# A nanobody interface on the mundticin KS immunity protein

A largely helical protein surface poses a problem of side-chain chemistry. Most backbone groups are already hydrogen-bonded, so a binder must match a mixture of charged and nonpolar side chains, compensating each polar group it takes out of water. Here that surface belonged to the mundticin KS immunity protein from Streptococcus, and the binder was a 121-residue nanobody.

Target: MVFWGKRRDEALIIIDDLLATLDNNVKINPLRQLLQSYHEELKNSGTSTPYILSRLNVDLSTVLVENAIHPTREQSAKLKELRALQNIRIL

Starting nanobody: QVQLQESGGGLVQAGGSLRLSCAASGRTDSITNMGWFRQAPGKEREFVAAIRLSRGSTNYADSVKGRFTISRDNAKNTVYLQMNSLKPEDTAVYYCAAKTDESSYLSYKYWGQGTQVTVSS

In each round, a script made replacements in the baseline, the best design so far. All structures and effects on binding were computed, not measured, with outcomes reflecting a structure prediction model's assessment of the interface. Numbering runs sequentially along each chain rather than by an antibody scheme.

## CDR3 and the neighbouring loops

Round 1 put glycine in place of Lys99 and tryptophan in place of Tyr108, both in CDR3, the third binding loop, and was predicted to impair binding. Neither this variant nor the starting nanobody could be placed reliably on the target, so contacts offered no explanation.

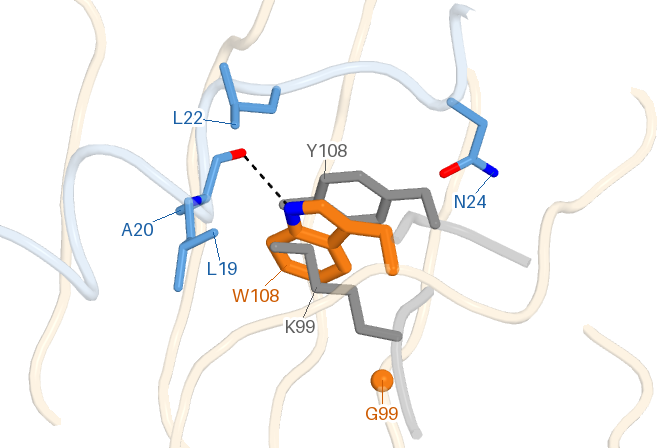
Gly99 and Trp108 with target Leu19, Ala20, Leu22 and Asn24; close-ups show old side chains in gray, new ones in orange and target residues in blue. In every panel, a dashed line is a polar contact in that particular model; the text follows the consensus of the predictions, so the two can differ.

In round 2, threonine in place of Asn59 in CDR2, with tryptophan in place of Tyr108, gave a design predicted to bind worse. Its position on the target remained uncertain.

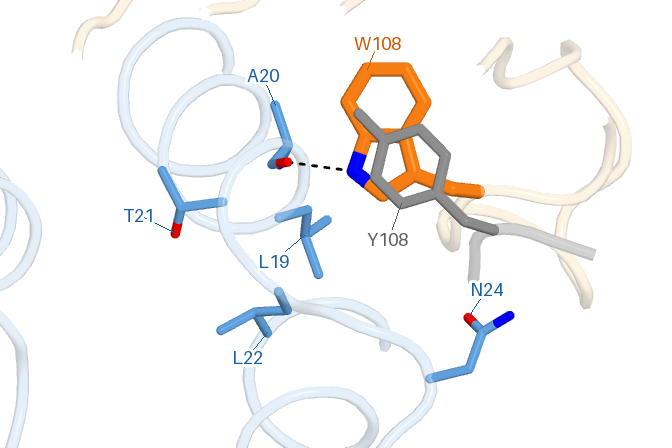
Tryptophan in place of Tyr108, with target Leu19, Ala20, Thr21, Leu22 and Asn24.

Round 3 combined serine in place of Asn59 with valine in place of Leu106 and was predicted to impair binding. Both side chains became smaller, and no dependable binding geometry emerged.

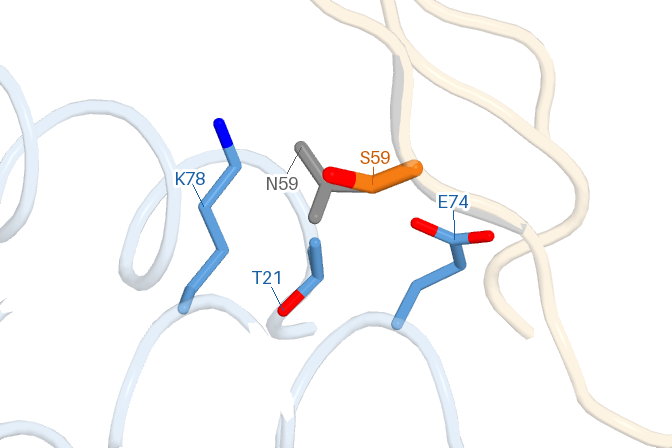
Serine in place of Asn59, with target Thr21, Glu74 and Lys78 and the old binder overlaid on the new pose.

With aspartate in place of Asn33 in CDR1 and threonine in place of Leu106, round 4 was predicted to bind worse. The loops became more polar, but their contacts remained unresolved.

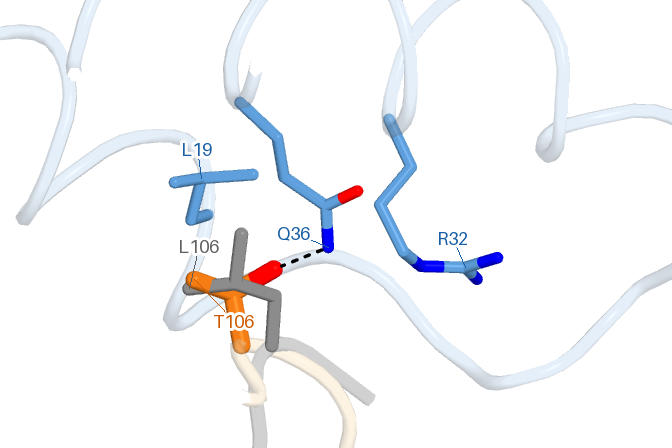
Threonine in place of Leu106, with target Leu19, Arg32 and Gln36.

Methionine in place of Ser107 and phenylalanine in place of Tyr108, in round 5, were predicted to impair binding. Removing two hydroxyl groups made CDR3 greasier without settling where it sat.

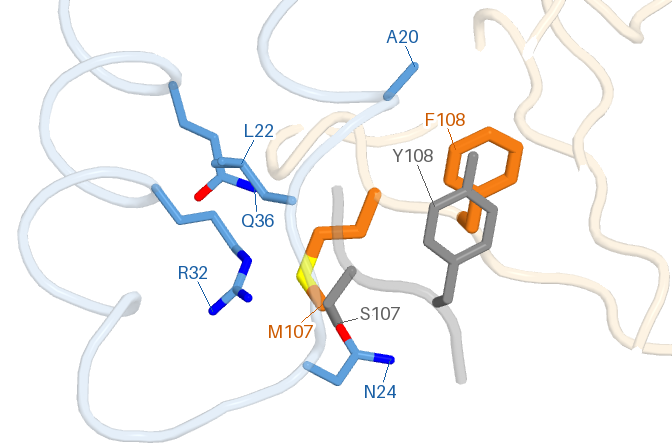
The Met107 and Phe108 replacements, with target Ala20, Leu22, Asn24, Arg32 and Gln36.

Round 6, with glycine in place of Arg52 in CDR2 and tryptophan in place of Tyr108, was predicted to bind worse. The modelled complex was too uncertain to show why.

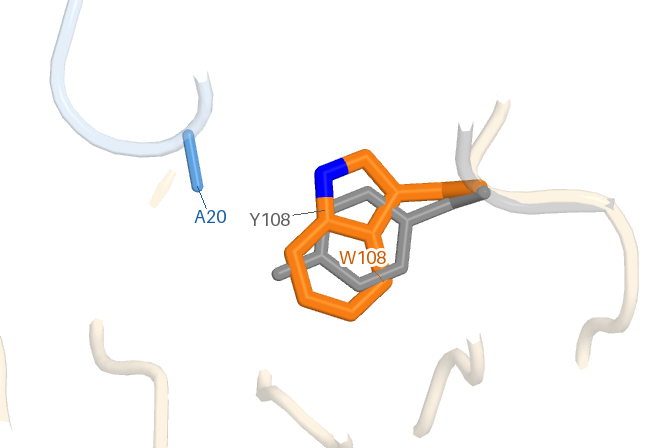
Tryptophan in place of Tyr108, with target Ala20 and the old binder overlaid on the new pose.

In round 7, isoleucine in place of Leu106 and aspartate in place of Tyr108 were predicted to impair binding. There were again no trustworthy contacts, and the starting sequence remained the baseline.

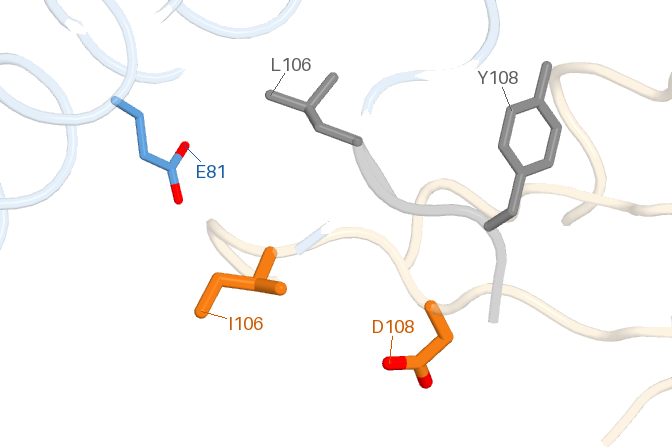
The Ile106 and Asp108 replacements, with target Glu81 and the old binder overlaid on the new pose.

Round 8 put leucine in place of Lys99 and phenylalanine in place of Tyr105 and was predicted to improve binding. The nanobody now took a defined position, with Leu99 against target Leu19 and Ala20, and Phe105 against target Gln36 and Glu40. Leucine plausibly suited that nonpolar patch because, unlike lysine, it brought no charge to bury, although the two replacements could not be separated. Both entered the baseline.

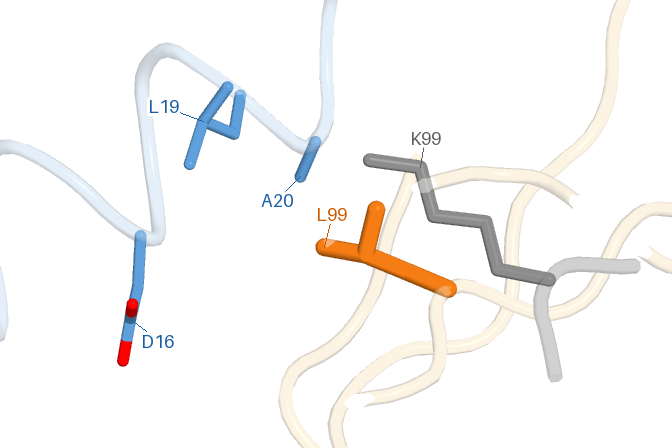
Leucine in place of Lys99, with target Asp16, Leu19 and Ala20.

## The surface around target Ala20

Valine in place of Leu99 and glutamine in place of Phe105, in round 9, were predicted to impair binding. Neither new residue kept a consistent hold on the target. Binder Asn33 and Ala50 also came away from target Ala20, and binder Lys65 from target Glu74. Valine may have been too short to reach the nonpolar patch, while glutamine lacked the ring's broad packing face.

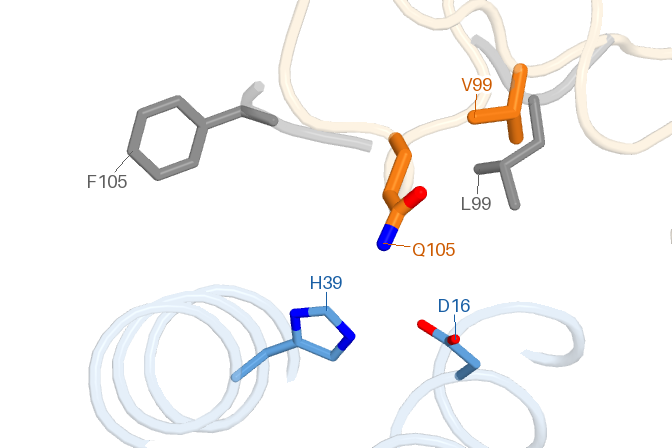
The Val99 and Gln105 replacements, with target Asp16 and His39 and the old binder overlaid on the new pose.

Round 10, with histidine in place of Asn33 and arginine in place of Glu102, was predicted to bind far better and became the baseline. Asn33 had rested only on target Ala20; histidine kept that contact, reached target Asp16 and hydrogen-bonded to Asp17. A ring that can both pack and donate a hydrogen bond seemed well matched to this acidic border. Binder Arg52 gained a salt bridge to target Asp17 and a hydrogen bond to the target's Ile13 backbone, although binder Leu106 and Tyr108 each gave up a contact. Position 102 in CDR3 had no stable partner before or after, but its charge reversal may also have mattered.

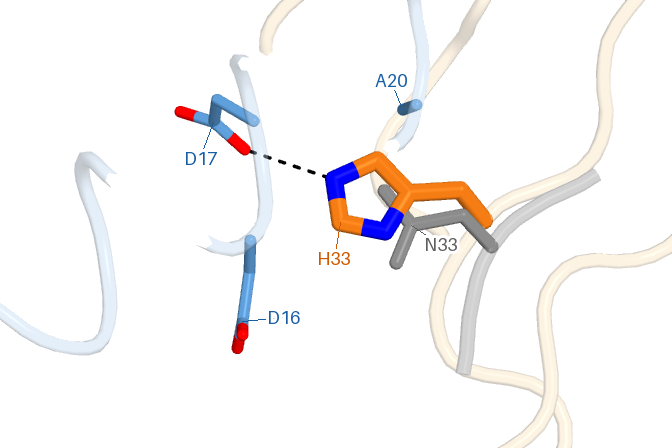
Histidine in place of Asn33, with target Asp16, Asp17 and Ala20.

In round 11, serine in place of Leu99 and phenylalanine in place of Tyr108 were predicted to impair binding severely. Leu99 had covered target Leu19 and Ala20, while Tyr108 had lain against Ala20 and hydrogen-bonded to its backbone. The variant could no longer be placed reliably, perhaps because it removed nonpolar bulk and a hydroxyl from the same patch.

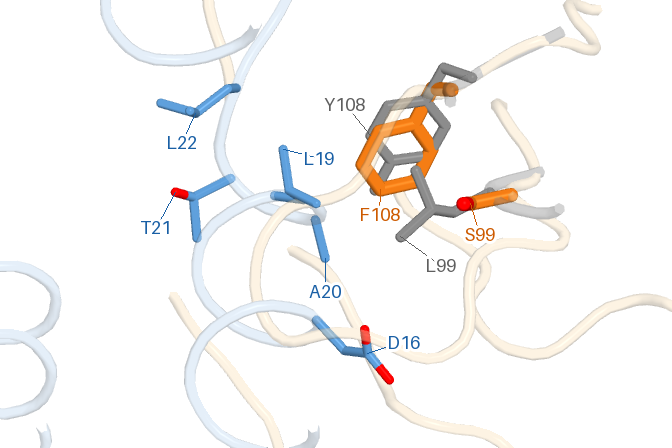
The Ser99 and Phe108 replacements overlaid on the earlier pose, with target Asp16, Leu19, Ala20, Thr21 and Leu22.

Round 12 put leucine in place of Arg52 and phenylalanine in place of Leu106, giving a design predicted to bind far worse. Arg52 had formed salt bridges with target Asp16 and Asp17, which leucine cannot do. Leu106 had fitted against target Asp16 and Leu19, where a rigid ring may have been awkward. The variant had no dependable placement, so both explanations rested on the old contacts.

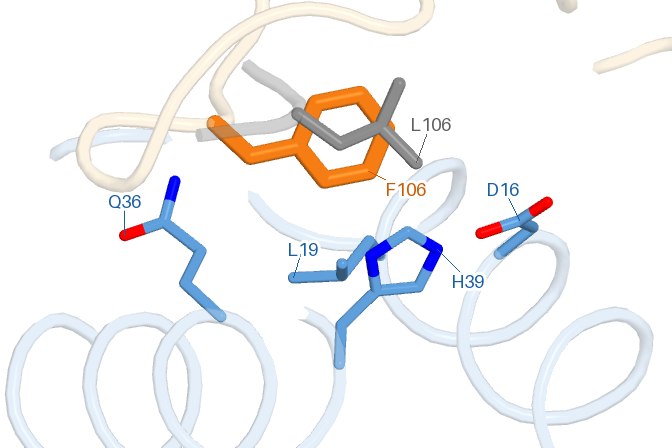
Phenylalanine in place of Leu106, overlaid on the earlier pose, with target Asp16, Leu19, Gln36 and His39.

## CDR3 between the target helices

With aspartate in place of Ser107 and leucine in place of Tyr108, round 13 was predicted to bind worse. Ser107 had grazed target Gln36, whereas aspartate found no lasting partner. Leu108 merely brushed that glutamine and lost tyrosine's hold on target Ala20. Binder Arg52 also lost bonds to target Ile13 and Asp16, and new contacts from binder Phe37 and Lys109 apparently did not compensate.

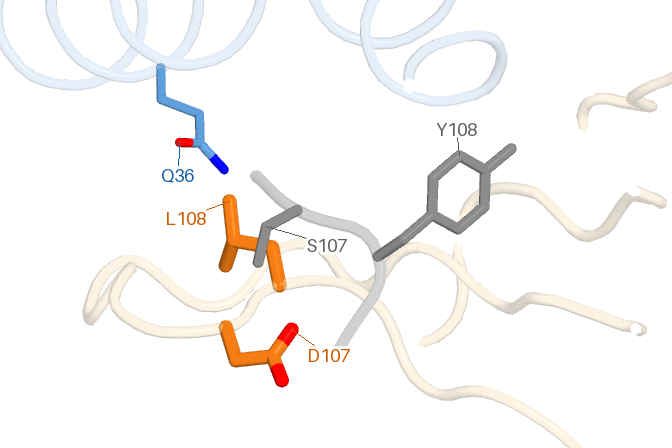
The Asp107 and Leu108 replacements, with target Gln36 and the old binder overlaid on the new pose.

Tyrosine in place of His33 and arginine in place of Leu106, in round 14, were predicted to impair binding. Tyrosine retained histidine's partners and added a hydrogen bond to the target's Asp17 backbone. Arg106 formed a salt bridge with target Asp16 and a hydrogen bond to His39, but lay near the target's positive Lys43. Meanwhile, binder Arg52 lost its bonds to target Ile13 and Asp17. Repulsion and disruption elsewhere may have outweighed the attractive new contacts.

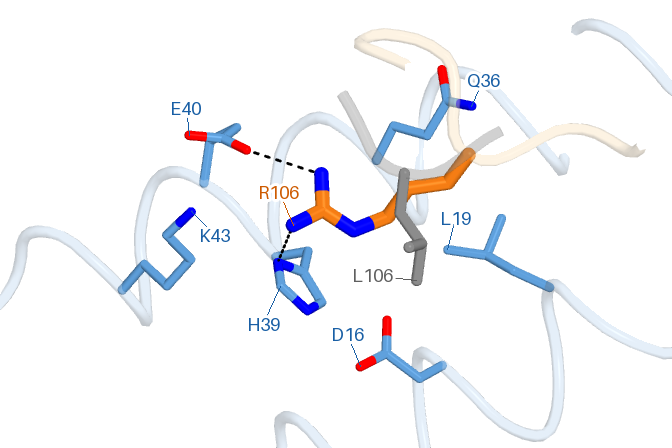
Arginine in place of Leu106, with target Asp16, Leu19, Gln36, His39, Glu40 and Lys43.

Round 15 combined asparagine in place of His33 with valine in place of Tyr108 and was predicted to bind far worse. The rings that had hydrogen-bonded to target Asp17 and Ala20 were both gone, and the complex became ill-defined. Asn33 had been compatible with a defined complex in round 8, suggesting that losing Tyr108 contributed.

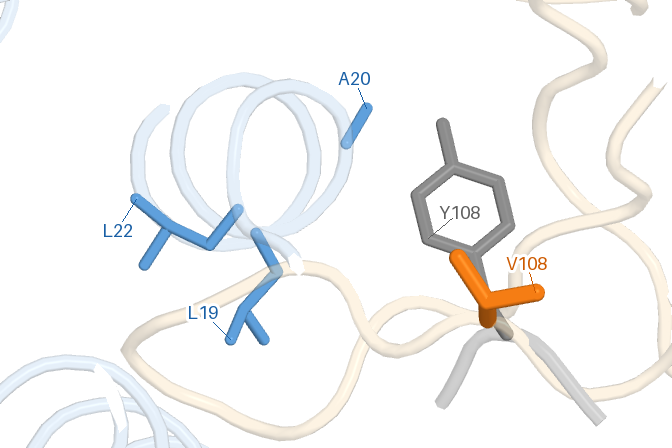
Valine in place of Tyr108, overlaid on the earlier pose, with target Leu19, Ala20 and Leu22.

In round 16, glutamate in place of Asp101 and asparagine in place of Ser103 were predicted to improve binding, and both were carried forward. Asp101 had lacked a consistent partner, whereas glutamate hydrogen-bonded to target His39 and formed a salt bridge with Lys43. Its extra methylene probably brought the same charge within reach. Position 103 made no lasting contact in either form, but neighbouring Ser104 settled against target Glu40 and Lys43 and hydrogen-bonded to Asn44.

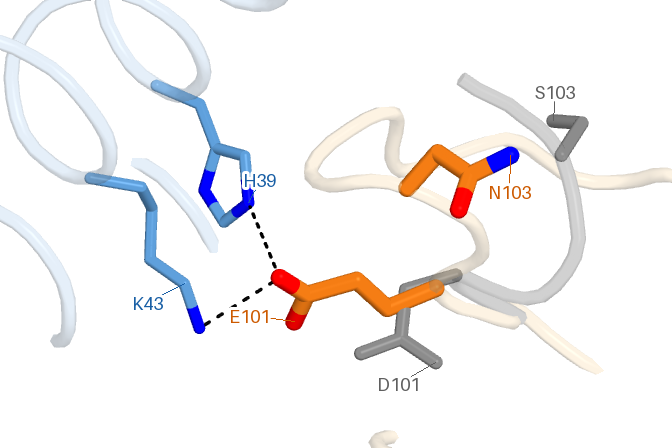
The Glu101 and Asn103 replacements, with target His39 and Lys43.

Round 17 put aspartate in place of Glu101 and glycine in place of Leu106 and was predicted to impair binding. The shorter acid lost target His39 and Lys43, consistent with a need for reach. Leu106 had pressed against target Asp16, Leu19 and His39, whereas glycine only skimmed the surface. Binder Arg52 also let go of target Ile13, and binder Leu99 of target Leu19; new contacts from binder Phe105 and Asp62 seemed insufficient to offset this.

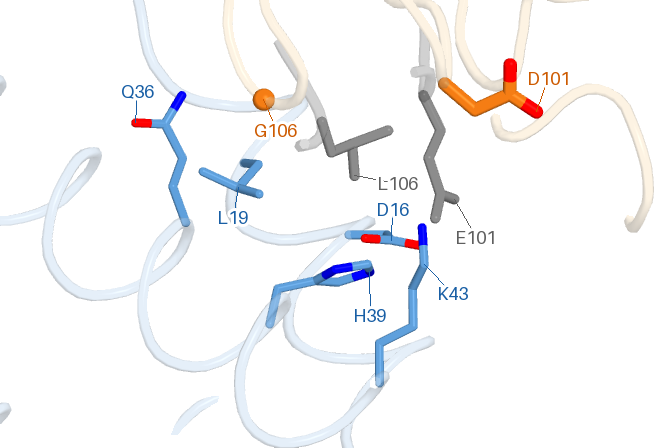
The Asp101 and Gly106 replacements, with target Asp16, Leu19, Gln36, His39 and Lys43.

## The whole interface

The best design came from round 16 and was predicted to bind far better than the start, with a confidently modelled interface. It carried His33, Leu99, Glu101, Arg102, Asn103 and Phe105.

Final nanobody: QVQLQESGGGLVQAGGSLRLSCAASGRTDSITHMGWFRQAPGKEREFVAAIRLSRGSTNYADSVKGRFTISRDNAKNTVYLQMNSLKPEDTAVYYCAALTERNSFLSYKYWGQGTQVTVSS

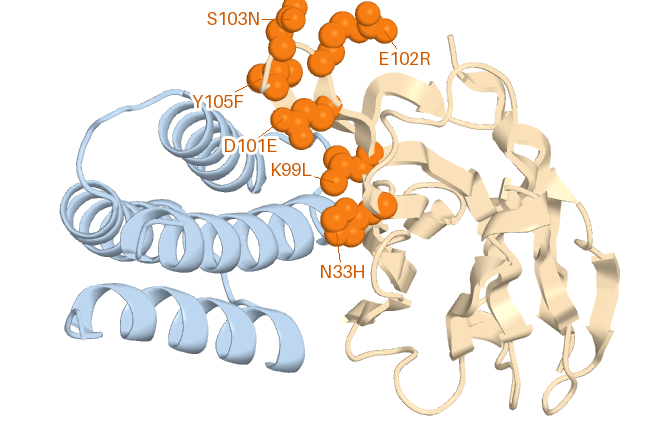
The final complex, with the target in pale blue, the binder in pale orange and side chains that differ from the start as orange spheres.

The predictions favored nonpolar cover for target Leu19 and Ala20, supplied by binder Leu99, Leu106 and the hydrogen-bonding ring of Tyr108, with Phe105 resting on target Gln36. Around this centre they favored complementary polar groups: binder His33 and Arg52 facing target Asp17, and an acid at 101 long enough to reach target His39 and Lys43. The unchanged framework also took part, including salt bridges from Arg45 to target Asp23 and from Lys65 to target Glu74.

Because replacements came in pairs, preferences at single positions remained inferences. Within that limit, the predictions argued against shortening the side chains at 99 or 101, removing the positive charge at 52, replacing Tyr108, or exchanging Leu106 for something smaller, aromatic or positively charged.